Refining a helical minibinder against a Piscirickettsia salmonis regulator

The target is an HTH-type (helix-turn-helix) transcriptional regulator from Piscirickettsia salmonis, and the sequence used here may be one domain of it. The binding site is a largely helical surface that runs along the start of the chain, crosses a loop and takes in the far end.

Target sequence: MNVENTGIVTELMNNTLQKLLPKIPTSKSDITGHLSKNLKQLMLQADVDSSELSQHTNLTISTINRLRSGSSSVNPTVTTLIPIANYFGVSIESLI

Starting binder, 67 residues: SSPERRARAISIVEALHEDATQKIEDLIERRFREAGGDDYDARSVLREAFSILEDFRRNGLAILDAA

The two are predicted to dock like this:
């Protein structure tokens, strides 16, 4: 894995989301609820808890628990979604 | 690989990024126009936008990794 190349691409993706996300009326969507449901289901199917997922994704246990709860008012970022999607072998789109 | 090859690869990736951004802008405008201020499905739009960005990520990494 080339960390510099991944960083370049991820930064460009974030730039697009920062520019365009305000144009999407996400207050009318349940993105965090869909992510919560899908993440719980994937963790159950793989028999992994938040501690184990934290170790493999380098996300904090607090972050994982917040995503599982669906209580966050902030839309998930690519830096959060990519490692989760990669760990479970699914697309980012399928998580939301 | 040379510094020139890497610079060219980065330039190509930036062009692909501009194209992906334009596709998402077009998607948003089209979906907003089609909704006519009615039931705008933000989740569906965001899922499509992430799909476009994942395509960009995959293609961009392939170009950078090959350089």
């Amino acid at each position: 894995m080339n960390v510099e190349n991944t960083g370049i691409v991820t930064e460009l993706m974030n730039n697009t989301l920062q520019k365009l996300l305000p144009k999407i009326p996400t207050s009318k969507s349940d993105i965090t609820g869909h992510l919560s449901k899908n993440l719980k289901q994937l963790m159950l199917q793989a028999d992994v808890d938040s501690s184990e997922l934290s170790q493999h994704t380098n996300l904090t246990i607090s972050t994982i628990n917040r995503l599982r709860s669906g209580s966050s008012s902030v839309n998930p970022t690519v830096t959060t979604l990519i490692p989760i999607a990669n760990y479970f072998g699914v697309s980012i789109e399928s998580l939301i | 690989s040379s510094p020139e090859r890497r610079a060219r690869a980065i330039s190509i990736v930036e062009a692909l990024h501009e194209d992906a951004t334009q596709k998402i802008e077009d998607l948003i405008e089209r979906r907003f126009r089609e909704a006519g201020g009615d039931d705008y499905d933000a989740r569906s739009v965001l899922r499509e936008a992430f799909s476009i960005l994942e395509d960009f990520r995959r293609n961009g990494l392939a170009i950078l990794d090959a350089a």

The binder meets this site with two helices. Helix 1 follows the target from E4 to I24, the connecting loop touches target P25, and helix 2 covers nonpolar target residues including V9, M13, L17, I92 and I96. Every structure and binding outcome here is a computer prediction, and none has been measured. Each variant is built on the current lead, initially the starting binder, and compared with it. Replacements always refer to the binder.

1. A42Q + R57N is expected to hurt binding. In helix 2, Q42 adds hydrogen bonds to the backbone of target P25 and S27, where alanine only rested against T26. The shorter N57 still touches target V9 and M13 but no longer reaches I82. Lost reach may outweigh the new bonds, though the pair hides which replacement is responsible. Neither is kept.

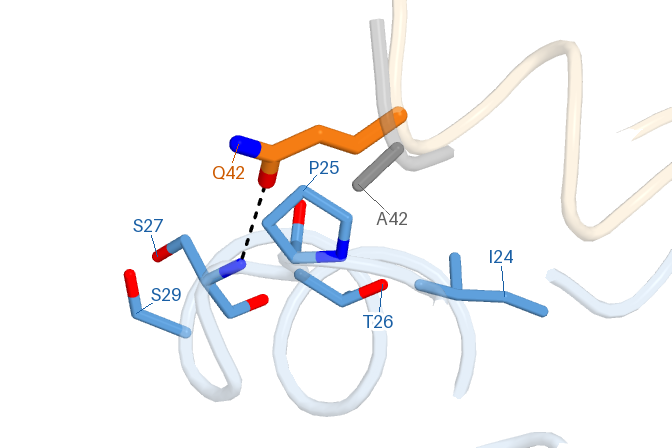
A42Q beside target P25, T26 and S27, with the old side chain gray, the new one orange and target residues blue. Here and below, any dashes link polar atoms that lie close in one sampled model; a bond that most other predictions lack is treated as absent in the text.

2. F32Y is expected to help, and it becomes the current lead. The replacement adds a hydroxyl to an aromatic ring in helix 1. Neither ring makes a lasting contact with the target in this comparison, so the contacts leave the gain unexplained.

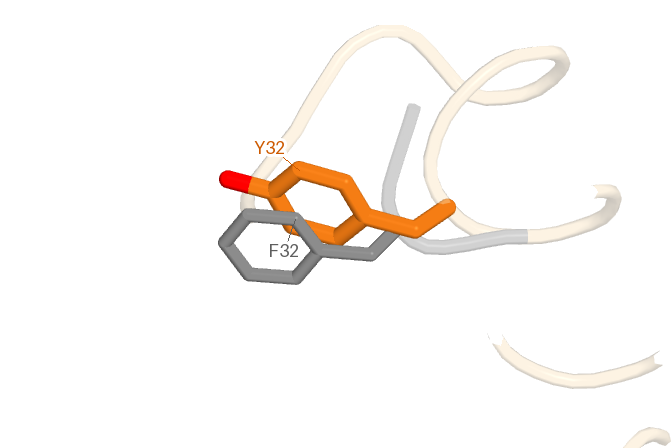
F32Y, with no target residue close enough to draw.

3. I28W + R57V is expected to hurt badly, and the binder is no longer placed reliably. In the lead, I28 of helix 1 lies against target K23 and I24, while R57 spans target V9, M13 and I82. Tryptophan may crowd the first spot, and valine is short and a poorer helix former than arginine. Both are dropped.

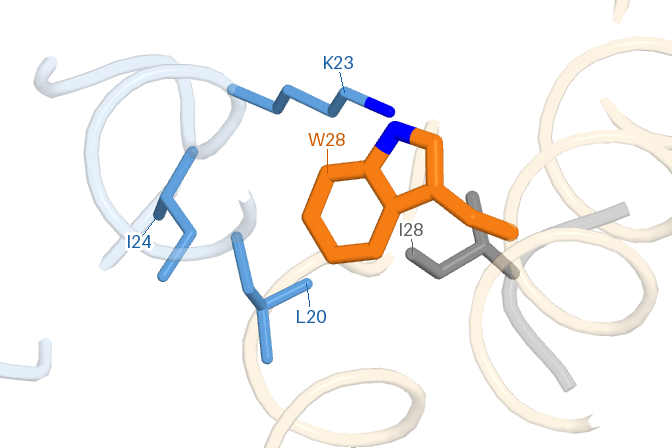
I28W near target L20, K23 and I24.

4. With H17W + L53Q, the prediction is that binding suffers. W17 in helix 1 preserves histidine's hydrogen bonds to target T16 and the L12 backbone. Q53 in helix 2 keeps leucine's target neighbors M13, T16 and L17 and adds V78, but puts a polar amide in mostly nonpolar surroundings. That mismatch is a plausible cost, although the larger ring could also contribute. The lead stands.

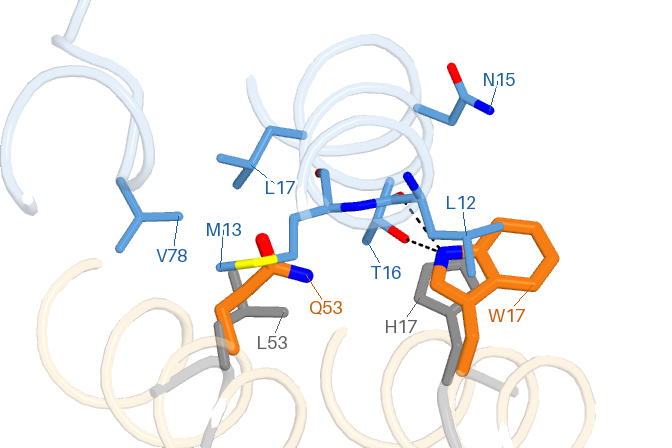
H17W and L53Q among target L12, M13, T16, L17 and V78.

5. R6K + V13Y, both in helix 1, is expected to hurt severely and is rejected. K6 loses arginine's salt bridge to target E4 and hydrogen bond to N5. Y13 presses against target I8, V9 and L12, where valine only grazed L12. Binder T21 also leaves target T16, suggesting that the bulky ring or the lost salt bridge shifts the helix.

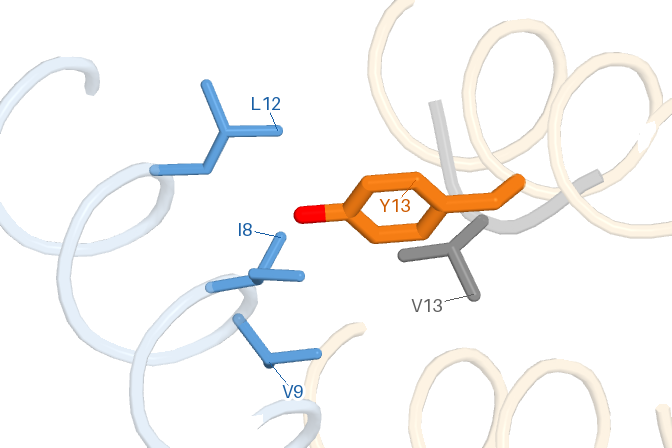
V13Y next to target I8, V9 and L12.

6. A large setback is predicted for V13I + L53K, which yields no trustworthy binding arrangement. Isoleucine adds just one carbon at a position that skims target L12. Lysine brings a charge to leucine's place among target M13, T16 and L17. Burying charge is costly, so L53K is the likelier cause, though it is not tested alone. The pair is discarded.

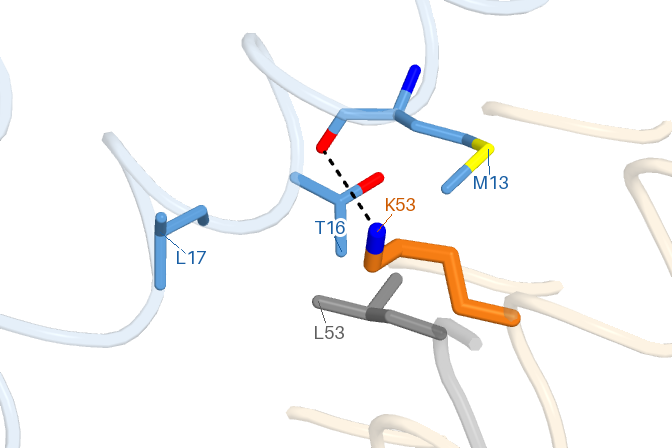
L53K facing target M13, T16 and L17.

7. R47K + F50L, both in helix 2, is expected to help. K47 retains arginine's hydrogen bond to the backbone of target E93 and its contact with I96. L50 gives up phenylalanine's reach to target V78 and L81 but still sits against L17, I92, E93 and I96. A smaller nonpolar side chain may let the helix settle more comfortably, but the credit belongs to the pair. Both enter the current lead.

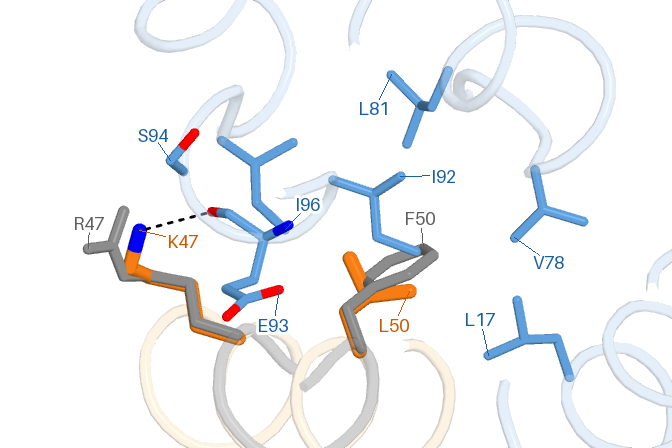
R47K and F50L near target L17, I92, E93 and I96.

8. H17I is expected to make no real difference. Isoleucine touches target L12 and T16 but cannot form histidine's hydrogen bonds to them, and binder E25 switches its salt bridge from target K19 to K23. Nonpolar contact appears to compensate for the missing bonds. The lead keeps histidine.

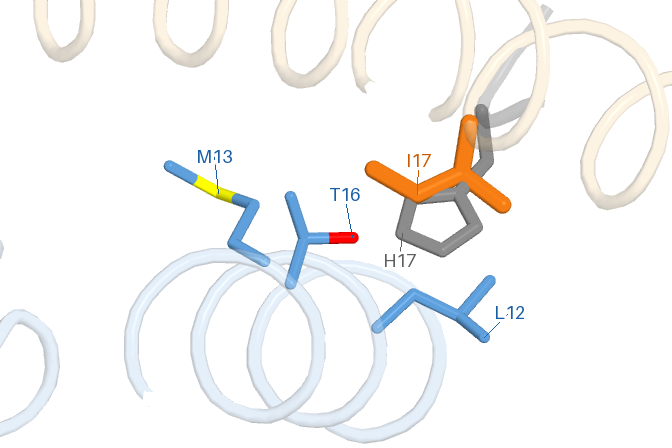
H17I beside target L12, M13 and T16.

9. Shortening two helix 2 side chains with R43Q + K47N is expected to hurt a great deal. Q43 still bonds to the backbone of target I96, but loses arginine's hydrogen bond to H34 and contact with I31. N47 loses lysine's hold on target I96 and the E93 backbone. Long, positive side chains probably suit this acidic end of the target, and both stay in the lead.

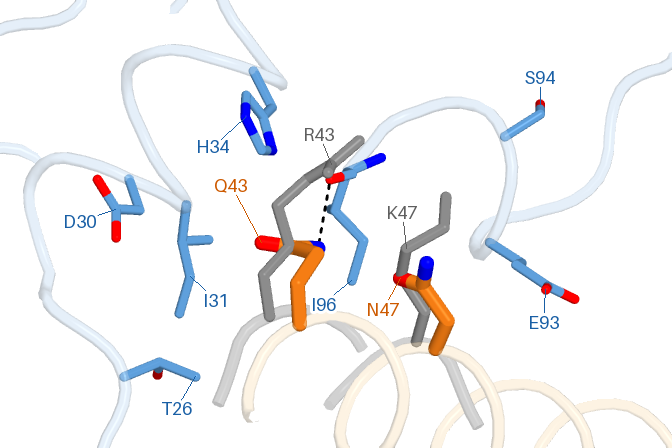
R43Q and K47N near target I31, H34, E93 and I96.

10. L46Q + L64F is expected to do serious harm, and its placement on the target is uncertain. The lead's L46, in helix 2, nestles among target L21, I24, I31 and I96, an oily patch that offers an amide little. L64, near the binder's end, meets target N5 and I8, where a ring may fit poorly. Either could be responsible, and neither is adopted.

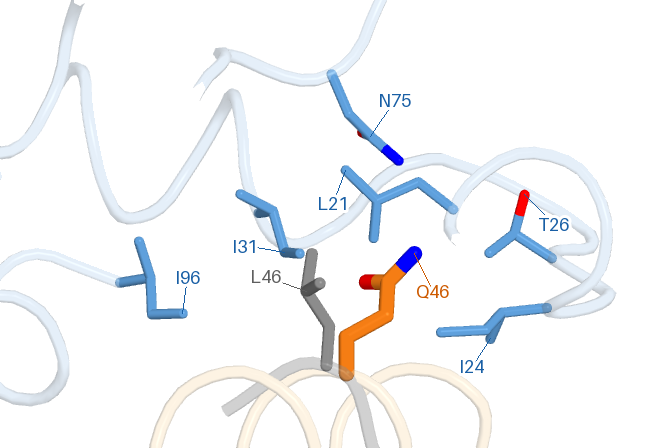
L46Q among target L21, I24, I31 and I96.

11. L64A by itself is expected to hurt sharply, so leucine remains. Alanine touches target N5 and T6, but the contact with I8 and the position's backbone hydrogen bond to N5 disappear. Binder D65 also loses its bond to target N5, and binder R6 its salt bridge to E4. Leucine's bulk seems to keep the binder's ends aligned with the start of the target chain.

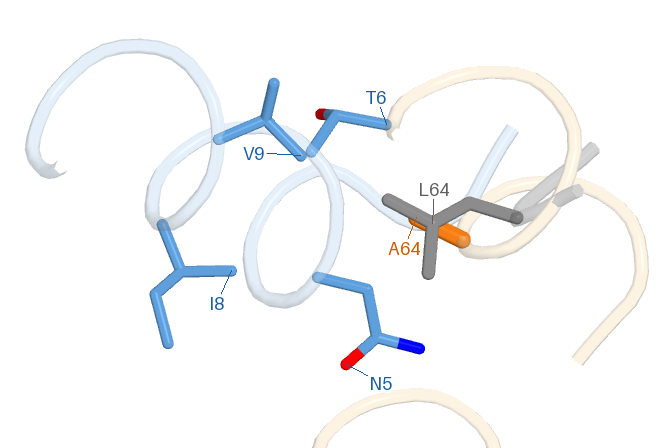
L64A by target N5, T6, I8 and V9.

12. Y40F + G60A is expected to help and becomes the current lead. In the loop, F40 rests on target P25 as tyrosine did. In helix 2, A60 makes proper contact with target V9, which glycine scarcely reached, and binder K47 gains a hydrogen bond to the target's I96 backbone. Alanine may both fill a gap and steady the helix, although its effect is not separated from that of Y40F.

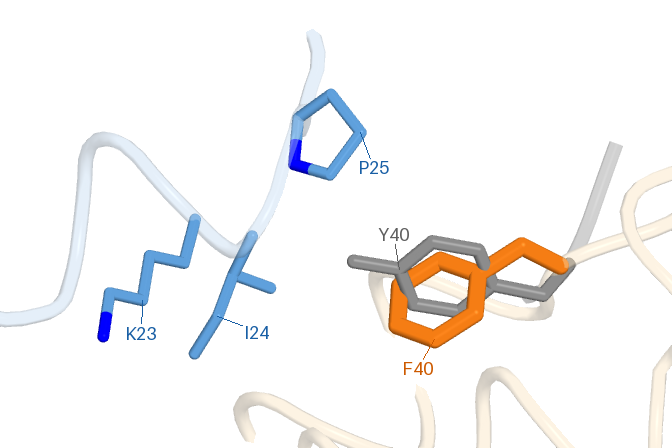
Y40F beside target K23, I24 and P25.

13. The pair A42P + L61P is expected to hurt. P42 keeps alanine's contacts with target P25 and T26. P61 trades leucine's contacts with target N5 and V9 for M1, and binder L64 loses its backbone hydrogen bond to target N5. Proline cannot donate a backbone hydrogen bond and may distort the end of helix 2. The lead is unchanged.

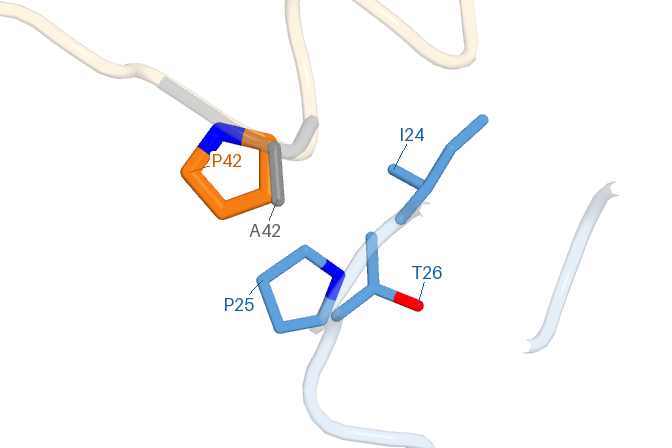
A42P against target I24, P25 and T26.

14. H17I, now on the updated lead, is expected to leave binding about the same. Isoleucine again keeps contact with target L12 and T16 without the hydrogen bonds, and binder E25 again turns from target K19 to K23. The repeat suggests that those bonds are dispensable, but with no gain, histidine stays.

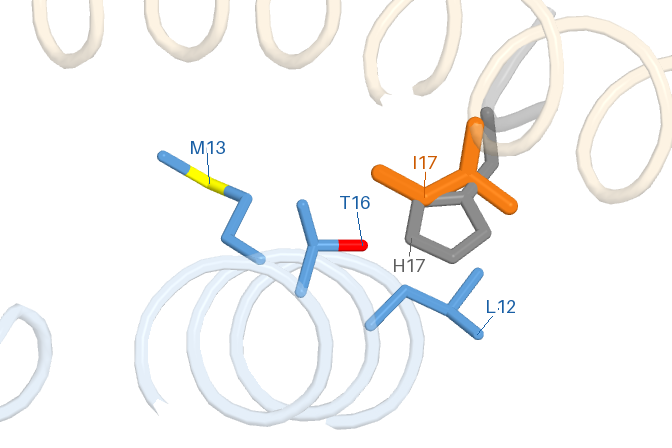
H17I with target L12, M13 and T16.

15. For T21L + Y32W, weaker binding is predicted. In helix 1, L21 abandons threonine's hydrogen bond and contact with target T16 and leans on L20. Y32 bonds to the backbone of target K23 in the current lead, and W32 keeps that bond while adding contact with P25. The loss at T16 is the more visible explanation, but neither replacement is isolated. Both are set aside.

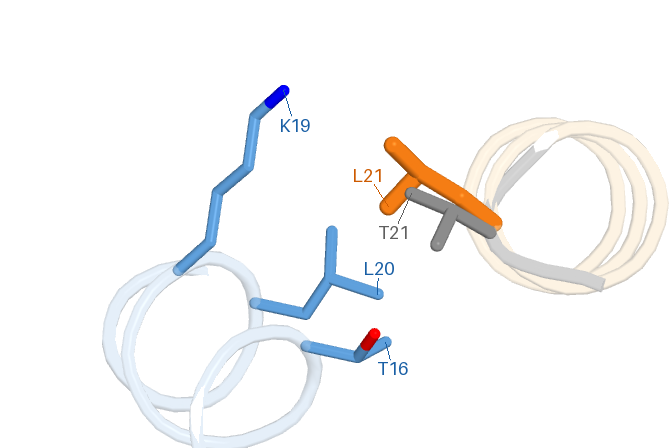
T21L near target T16, K19 and L20.

16. A42I + S51Y is expected to hurt heavily and is not retained. I42 adds target I24 to alanine's contacts with P25 and T26. Farther along helix 2, Y51 still touches target E93 but loses serine's hydrogen bond to it. Binder V45 parts from target I24, and binder I28 from target K23, so the added bulk may be displacing neighbors.

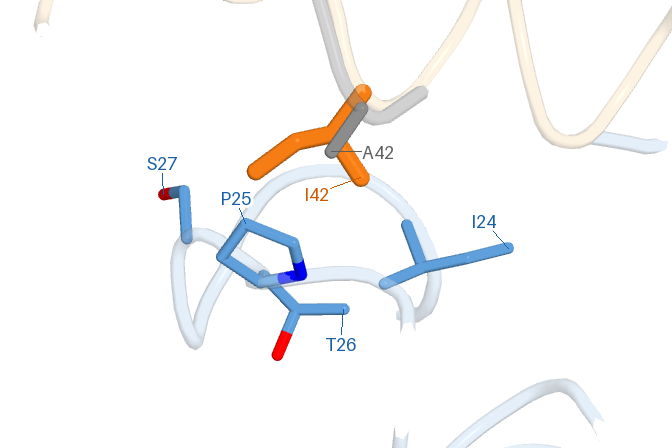
A42I alongside target I24, P25, T26 and S27.

17. A steep decline is predicted for H17L + L50M. Binder L17 touches target L12 and T16 without hydrogen bonds, as isoleucine did, while binder T21 loses target T16. M50 keeps target L17 and E93 but lets go of I92 and I96. Because H17I was neutral, suspicion falls on flexible methionine, though leucine at 17 need not behave like isoleucine. The lead holds.

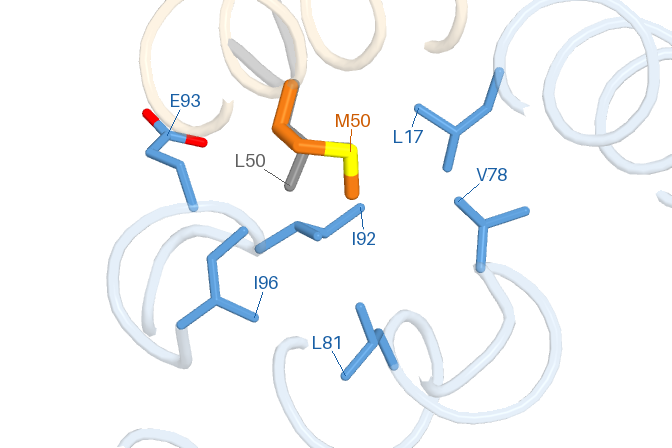
L50M among target L17, I92, E93 and I96.

18. T21V + D65Q is expected to hurt. Valine matches threonine's shape and still touches target T16, but lacks the hydroxyl that bonded to it. Near the end of helix 2, Q65 only brushes target N5, which aspartate held by a hydrogen bond. Either lost bond could explain the decline, and neither replacement goes forward.

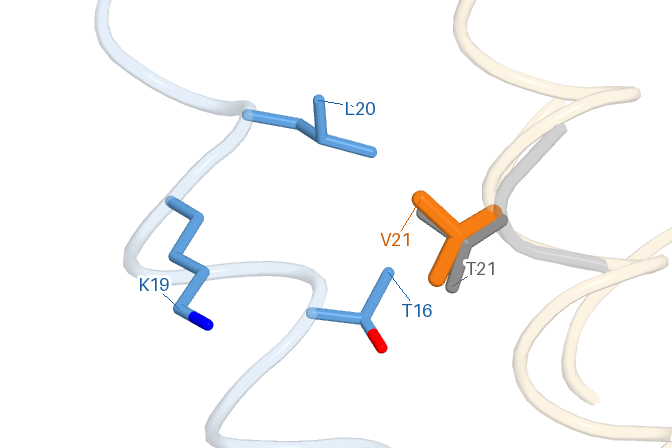
T21V beside target T16, K19 and L20.

19. Y32R is expected to hurt greatly, leaving no dependable position for the binder. It removes the tyrosine that bonds to the backbone of target K23. A flexible, positive side chain may be unwelcome beside that lysine, or the ring may support the binder's own fold. Tyrosine stays.

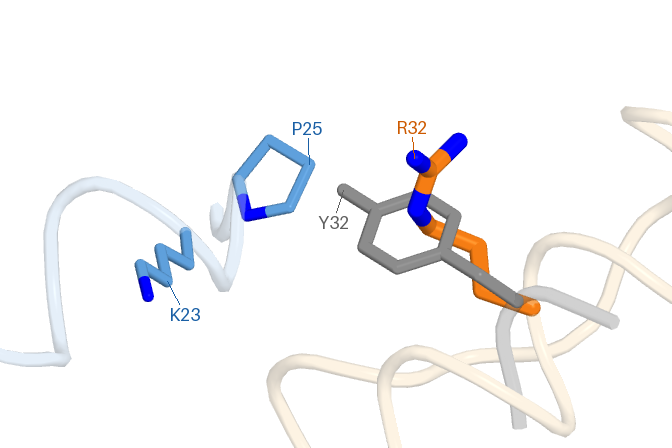
Y32R laid onto the current lead's pose, near target K23 and P25.

The best design is variant 12, which carries F32Y + Y40F + R47K + F50L + G60A. It is predicted to bind far better than the starting binder, and its interface is modelled with confidence.

Final sequence: SSPERRARAISIVEALHEDATQKIEDLIERRYREAGGDDFDARSVLKEALSILEDFRRNALAILDAA

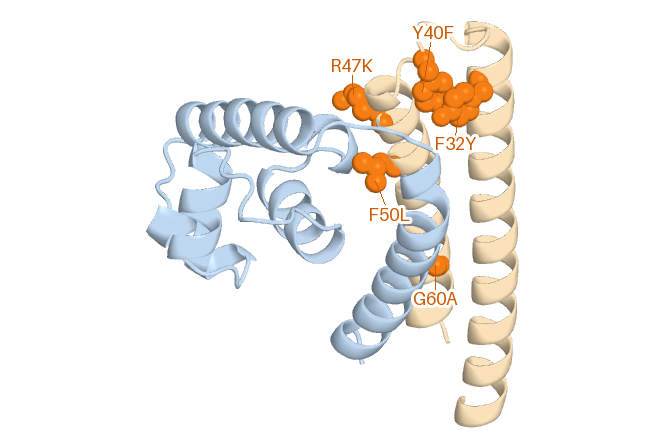
The final complex, with the target pale blue, the binder pale orange and side chains that differ from the start as orange spheres.

Against this target, the predictions favor a nonpolar center on helix 2: leucines at binder positions 46, 50 and 53, covering target M13, L17, I92 and I96, with F56 and A60 beside target L12 and V9. They favor long, positive side chains at 43, 47 and 57, reaching target H34, E93 and I82 respectively. The clearest evidence comes from single replacements, which support tyrosine at 32 and leucine at 64 and show that 17 accepts histidine or isoleucine.

Around the edge, the favored design has F40 on target P25 and keeps polar links from binder R6 to target E4, T21 to T16, S51 to E93 and D65 to N5. The predictions argue against arginine at 32 and alanine at 64. More tentatively, because these came in pairs, they discourage polar or charged side chains at 46 and 53, methionine at 50, extra bulk at 13, 28, 42 and 51, shorter side chains at 43, 47 and 57, and proline at 61.